User: A tyrosine on a strand of the target, D-glycero-alpha-D-manno-heptose 1-phosphate guanylyltransferase from bacteria, lies against several side chains of a nanobody binder.

Target sequence: MKAMVLCAGFGTRLGALTRETPKPMLPLAGRPVLDYVLRHLARHGFDDIVVNLHFRPEMIRDYCGDGSRFGVNLTYSYEIEPLGTAGAVRAAADHFRGGSFLVQYGDVLTAHDFGALRAAHAERGALATILTHRRARSNSVVVVGADERVERFLERPTEEERRGVDSDRVFSGVLLAEPEVLDLIPPTGPRDFPRDVFPAVVGAGRLYAHPLNGYRCAIDSPERLAAAEAAVRDGLVG

Starting nanobody: QVQLVETGGGLVQPGGSLRLSCTASGFTISGLDMTWYRQAPGKQRELVAVINKNGSITNYTDSVRGRFTISRDNTKNMVYLQMNSLKPEDTAVYYCNVLGGDSWGQGTQVTVSS

Predicted complex (target, then binder):
Amino acid sequence: MKAMVLCAGFGTRLGALTRETPKPMLPLAGRPVLDYVLRHLARHGFDDIVVNLHFRPEMIRDYCGDGSRFGVNLTYSYEIEPLGTAGAVRAAADHFRGGSFLVQYGDVLTAHDFGALRAAHAERGALATILTHRRARSNSVVVVGADERVERFLERPTEEERRGVDSDRVFSGVLLAEPEVLDLIPPTGPRDFPRDVFPAVVGAGRLYAHPLNGYRCAIDSPERLAAAEAAVRDGLVG
Amino acid sequence: QVQLVETGGGLVQPGGSLRLSCTASGFTISGLDMTWYRQAPGKQRELVAVINKNGSITNYTDSVRGRFTISRDNTKNMVYLQMNSLKPEDTAVYYCNVLGGDSWGQGTQVTVSS
Repeated sequence: MKAMVLCAGFGTRLGALTRETPKPMLPLAGRPVLDYVLRHLARHGFDDIVVNLHFRPEMIRDYCGDGSRFGVNLTYSYEIEPLGTAGAVRAAADHFRGGSFLVQYGDVLTAHDFGALRAAHAERGALATILTHRRARSNSVVVVGADERVERFLERPTEEERRGVDSDRVFSGVLLAEPEVLDLIPPTGPRDFPRDVFPAVVGAGRLYAHPLNGYRCAIDSPERLAAAEAAVRDGLVG
Repeated sequence: QVQLVETGGGLVQPGGSLRLSCTASGFTISGLDMTWYRQAPGKQRELVAVINKNGSITNYTDSVRGRFTISRDNTKNMVYLQMNSLKPEDTAVYYCNVLGGDSWGQGTQVTVSS
């Protein structure tokens, strides 16, 4: 099954740690973050993976090679200018036209059972299914109905838009999508799934949520990097 | 001895088309990501297009996206740039290279003038 792993972002909140090292290559207990991501994908049958690159692409390419060390096939997509999360998928669209595909943010560690995600997606006939977790006070809010159908996706809502919204569900940086989603990505400019794609999928009535079960961390600060290292040492992920 | 020879440049009116070719010698391109750069007078060389080793993924700067198409023929050891809807701001010397390469050919001049 096919996946996209998003590795072209800058770790600006990580300061000196990412001055010369791409965020996915930061070490956790002696291995890069990306090593854990690729091995988890491989364990769940995602063995045909596109990785986008921008900053220091040689560091990722030299470590990961062709993916054979992980039991996967890796294809690299070099971005001259960062394309955003959905823009990266658009650039590799021909790779994903043949069937369902997973998109994972390259700075997100999770132990979630992606087999359960695939089953939920298929059972609902979803166009896309987003992994969600609970967090108070987030930049995004996912409002779901009784059957896990996403009724509203609020990206950076105003206080007025938040009024009357009683949801603590947020997007976890993993989605499963059908090839038809590719046609919903605007054709030019940097594009992100939360801002530029999910609202259109909601409008089509086929965006579903799937609750996270188990460990998850986004590696976006020194504090979260330290917590992720502890989680690896404690066997919560890895 | 790595050599890259760019051809196909010339003078063209705005809205016109050109096809650039790059012939590599002294190495095989089939395992490498390949690029086109351009350099306008008084400007730094800028990357405008990239194609991965088997041609399955291409990327462009926004200024050329939708107008330029990079392609490759690994059996001929060649890379191409199809340039359509040319604009005066596309005027530059065009170079091909390996992604991350530091060995440059002479390039080929593209001039777009009314």

With both chains numbered sequentially, how do they meet?

Reply: That tyrosine is Y78, contacted by the binder's V50, N59 and L99. The binder's L47, V50 and T61 also rest on target I80. All structures and effects on binding here are computed by a model, not measured.

User: What does D33E+S56L+I57P+N59G do? Binder D33 forms a salt bridge with target R61, S56 grazes T75, I57 rests on T75 and S77, and N59 hydrogen-bonds to S77 and the Y78 backbone.

Reply: It brings a large predicted loss, with no reliable pose, so the start stays. Glycine cannot make N59's side-chain bonds and proline may distort CDR2, but no edit is isolated.

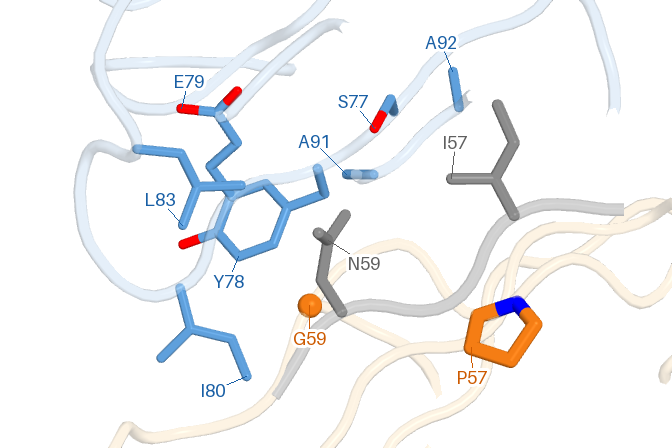
Binder edits N59G+I57P near target S77 and Y78, with old side chains gray, new ones orange and target residues blue. Here and below, any dashes link polar atoms that lie close in one sampled model; only those that persist from model to model count as bonds in the text.

User: And L32E+D33M? Binder L32 has no stable contact, and D33 pairs with target R61.

Reply: Computed binding goes up sharply, making this the best design so far. M33 lies against target R61, Y76 and Y78, while E32 makes no lasting contact. Nonpolar packing may replace the salt bridge, though E32 could act indirectly.

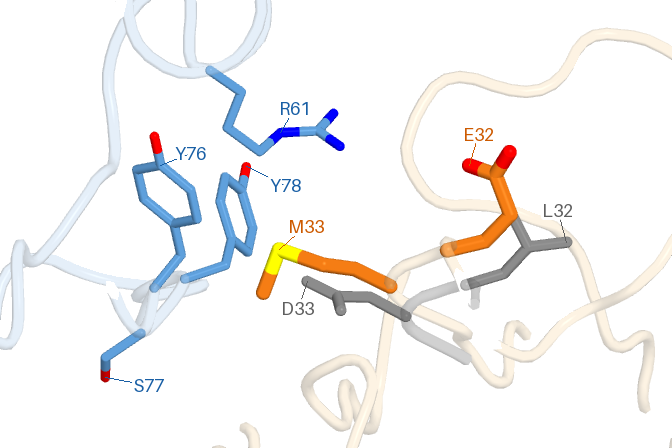
Binder edits D33M+L32E, with target R61, Y76 and Y78.

User: What about K53V+S56R+I57G+T58W? Binder K53, S56 and T58 skim target D66, T75 and A91 respectively, and I57 sits against target V50, T75, S77 and A92.

Reply: This variant is predicted to bind far worse and has no dependable placement. Removing I57's side chain plausibly leaves a hollow, though the other edits may contribute.

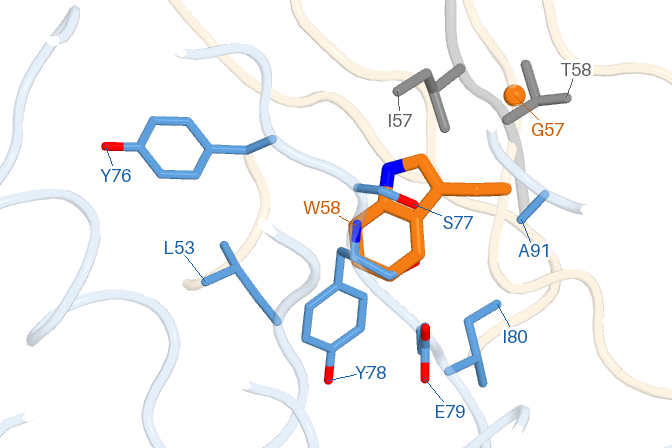
Binder edits I57G+T58W near target S77, Y78 and A91.

User: How about S56F+N59V? Binder S56 brushes target T75, and N59 bonds to S77 and the Y78 backbone while leaning on Y78.

Reply: The pair is expected to reduce affinity greatly, and the pose becomes uncertain. Valine lacks the amide for those bonds, a likely cost that cannot be separated from F56.

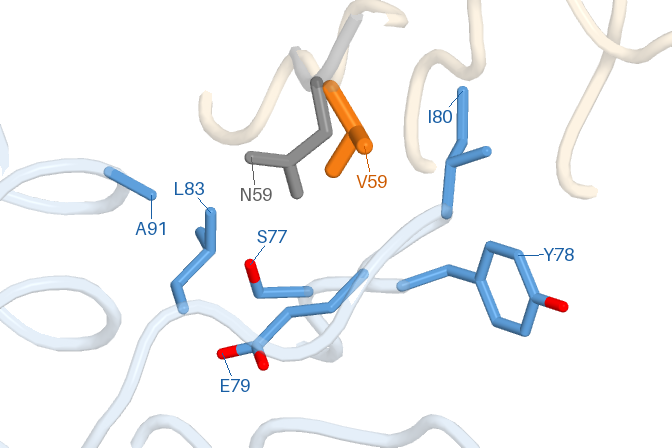
Binder edit N59V near target S77 and Y78.

User: What happens with M33D+N52S+T58P+L99W? Binder M33 lies on target R61, Y76 and Y78, N52 grazes T75 and Y76, T58 grazes A91, and L99 rests on Y78.

Reply: This is a predicted gain and becomes the best design so far. W99 in CDR3 spreads over target P57, E58, R61 and Y78 and hydrogen-bonds to E58. D33 restores the salt bridge, while S52 and P58 stay peripheral. Binder K53 gains a bond to the target's L74 backbone and S56 one to H95, although T61 leaves I80. Tryptophan's broad ring and NH offer a plausible explanation, but four edits share the result.

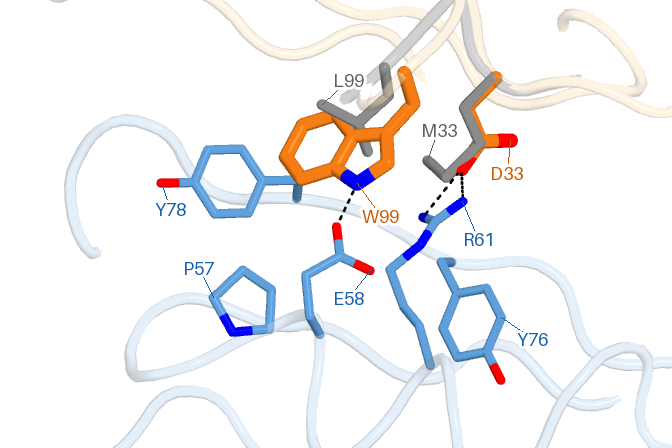
Binder edits L99W+M33D, with target P57, E58, R61 and Y78.

User: And N54D+S56T+I57E+N59D? Binder N54 skims target T75 and H95, S56 bonds to H95, I57 sits against V50, T75, S77 and A92, and N59 holds S77 and Y78.

Reply: Computed binding drops steeply, leaving no trustworthy pose. Three new acids may be costly to bury, especially where isoleucine sits.

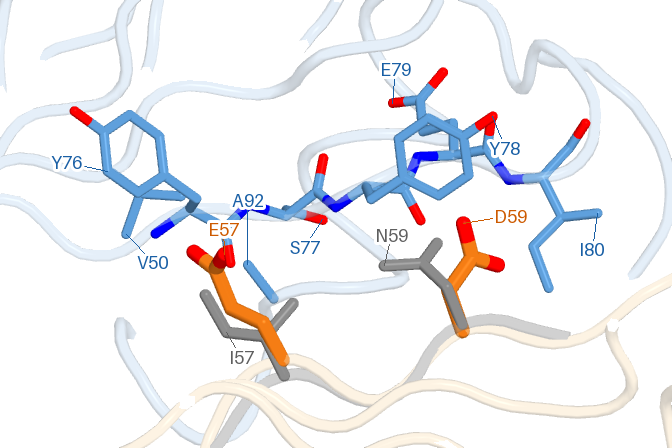
Binder edits I57E+N59D near target V50, S77, Y78 and A92.

User: What of K53F+I57T? Binder K53 bonds to the target's L74 backbone, and I57 fills its spot beside A92.

Reply: The change is predicted to weaken binding greatly, with the placement unresolved. Phenylalanine has no side-chain donor, and threonine is smaller and more polar than isoleucine, so either could be responsible.

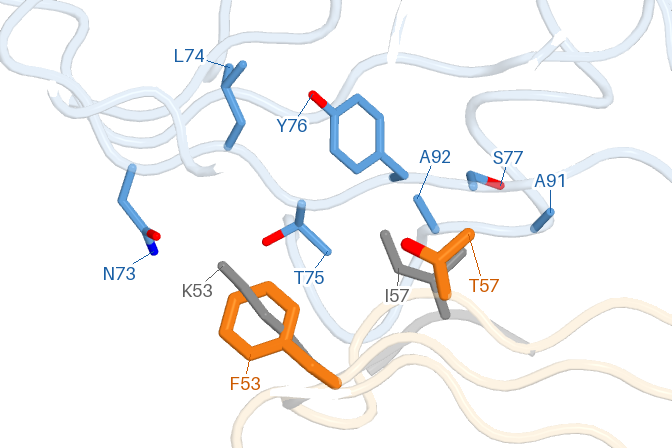
Binder edits I57T+K53F near target L74, T75, S77 and A92.

User: How does K53T+N54L fare? Binder K53 has that bond to target L74, and N54 lightly touches T75 and H95.

Reply: It gives a large predicted loss and no credible pose. Threonine may be too short to reach L74, or leucine may disturb the CDR2 turn.

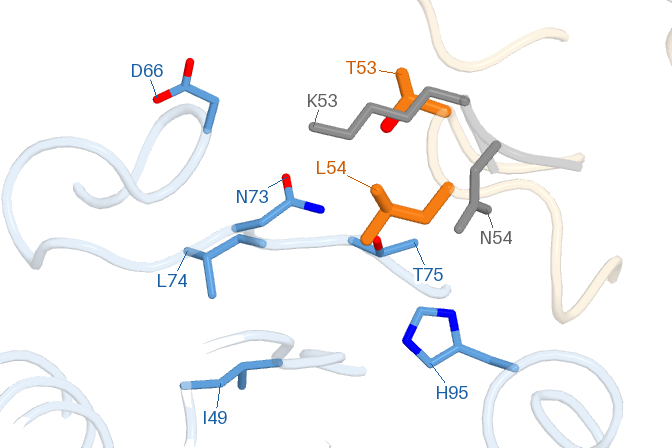
Binder edits N54L+K53T near target L74, T75 and H95.

User: And I57Y+W99Y? Binder I57 nestles among target V50, T75, S77 and A92, while W99 covers P57, E58, R61 and Y78.

Reply: Affinity is expected to fall a long way, and the model settles on no firm pose. Tyrosine may be too bulky at 57 and too small at 99.

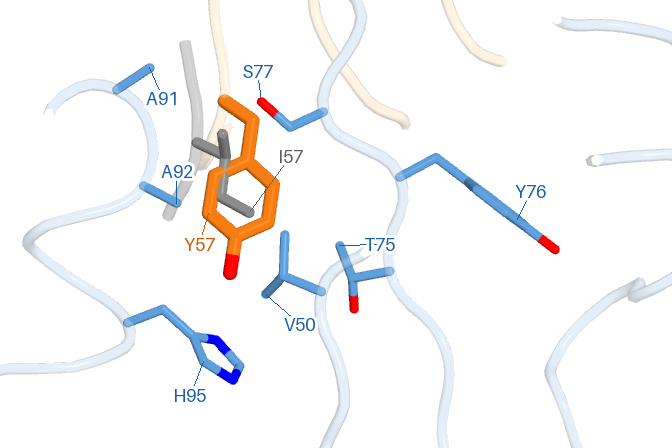
Binder edit I57Y near target V50, T75, S77 and A92.

User: What about S30I+W99Y? Binder S30 makes no regular contact, and W99 has its broad patch and bond to target E58.

Reply: Computed binding goes down. I30 stays clear of the target, and Y99 retains only Y78. Binder D33 picks up Y78, but L47 loses it and N59 loses its backbone bond. The smaller ring probably cannot span the patch. Since a pose survives here, I57Y looks the likelier disruptor in the previous variant.

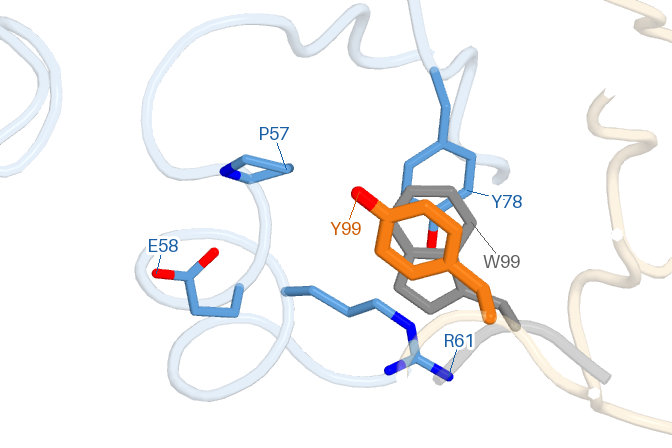
Binder edit W99Y, with target P57, E58, R61 and Y78.

User: And S56G+I57T+P58L+N59M? In the binder, S56 bonds to target H95, I57 lies by A92, P58 brushes A91, and N59 holds S77 and Y78.

Reply: The variant is predicted to bind much worse, without a convincing pose. Giving up several CDR2 contacts together is the likely cause.

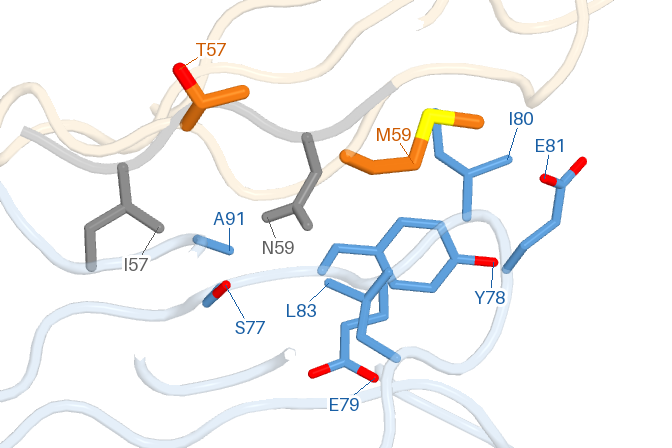
Binder edits N59M+I57T near target S77, Y78 and A91.

User: What does K53R+P58S do? Binder K53 bonds to the target's L74 backbone, and P58 just reaches A91.

Reply: The result is a predicted loss. R53 keeps the L74 bond, adds one to target N73 and rests on D66. S58 still skims A91, and binder S56 stops packing against H95. The added contacts do not explain the loss; proline may have been steadying the loop.

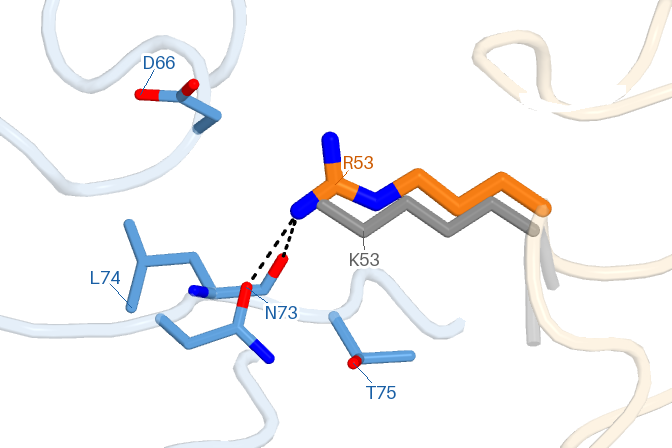
Binder edit K53R, with target D66, N73 and L74.

User: How about S52R+S56I+I57Y+N59S? Binder S52 grazes target T75 and Y76, S56 bonds to H95, I57 sits by V50 and A92, and N59 bonds to S77 and Y78.

Reply: These edits are expected to reduce affinity severely, and no clear pose emerges. Tyrosine may crowd its site while serine falls short of N59's partners.

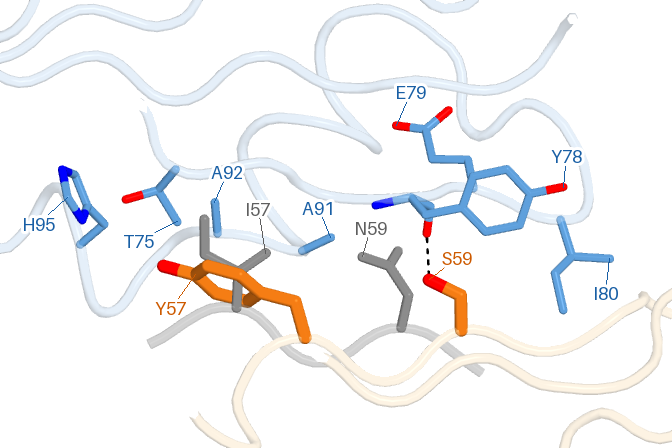
Binder edits I57Y+N59S near target T75, Y78 and A92.

User: And I29F+S56L? Binder I29 has no persistent contact, and S56 touches and hydrogen-bonds to target H95.

Reply: This is predicted to strengthen binding and becomes the best design so far. L56 lies against target D94 and H95, F29 stays off the target, and binder I57 loses T75. Wider packing may outweigh serine's bond, though F29 could help shape CDR1. The earlier loss involving S56L therefore probably comes from its companion edits.

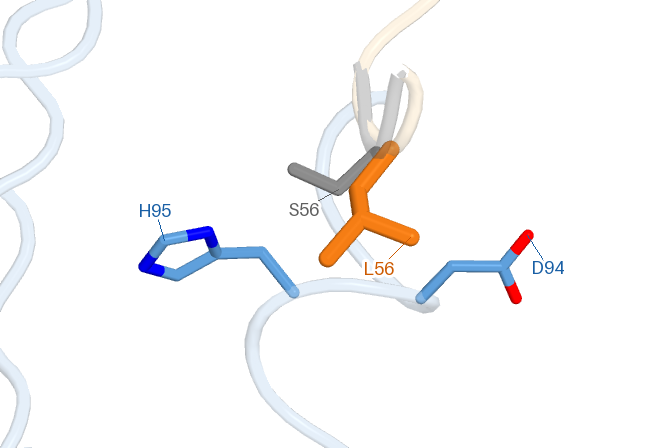
Binder edit S56L, with target D94 and H95.

User: What about L56G+W99Y? Binder L56 rests on target D94 and H95, and W99 spans P57, E58, R61 and Y78.

Reply: Computed binding goes down heavily. G56 has no stable contact and Y99 keeps only Y78. Binder K53 and N54 lose their bonds to target L74 and H95, and L47 leaves Y78. New contacts from binder D33 to Y78 and N54 to T75 apparently cannot offset shrinking both side chains.

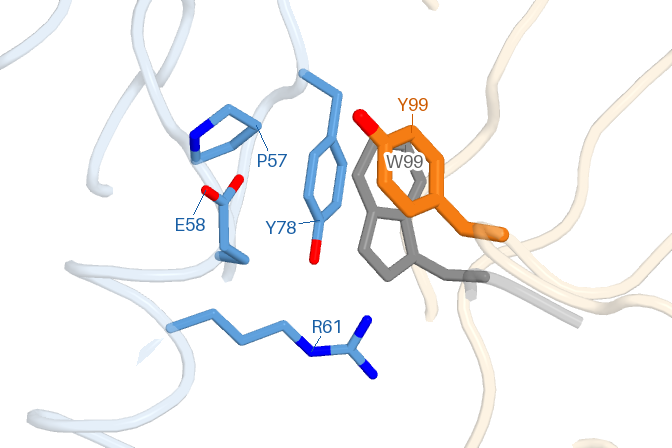
Binder edit W99Y, with target P57, E58, R61 and Y78.

User: Which design comes out best overall?

Reply: The one carrying I29F+L32E+N52S+S56L+T58P+L99W, a large predicted gain over the start with a confidently modelled interface.

Its sequence: QVQLVETGGGLVQPGGSLRLSCTASGFTFSGEDMTWYRQAPGKQRELVAVISKNGLIPNYTDSVRGRFTISRDNTKNMVYLQMNSLKPEDTAVYYCNVWGGDSWGQGTQVTVSS

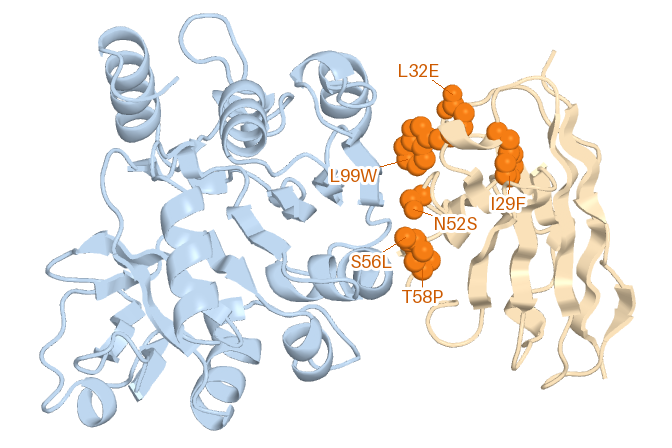
The whole final complex, with the target pale blue, the binder pale orange and side chains that differ from the start as orange spheres.

User: What does this target want from a binder?

Reply: The predictions favor nonpolar cover for target Y78 and I80 from binder L47 and V50, and tryptophan at 99 to reach from Y78 to P57, E58 and R61. Binder position 33 can meet R61 with aspartate or methionine. In CDR2, they favor lysine at 53 for target N73 and L74, asparagine at 54 for H95, leucine at 56 against D94 and H95, a compact nonpolar isoleucine at 57 beside A92, and asparagine at 59 to bond with S77 and the Y78 backbone.

They disfavor tyrosine at 99, glycine at 56 and replacing K53. Every variant altering I57 or N59 loses a reliable pose, so both are best kept, although those edits always come with others.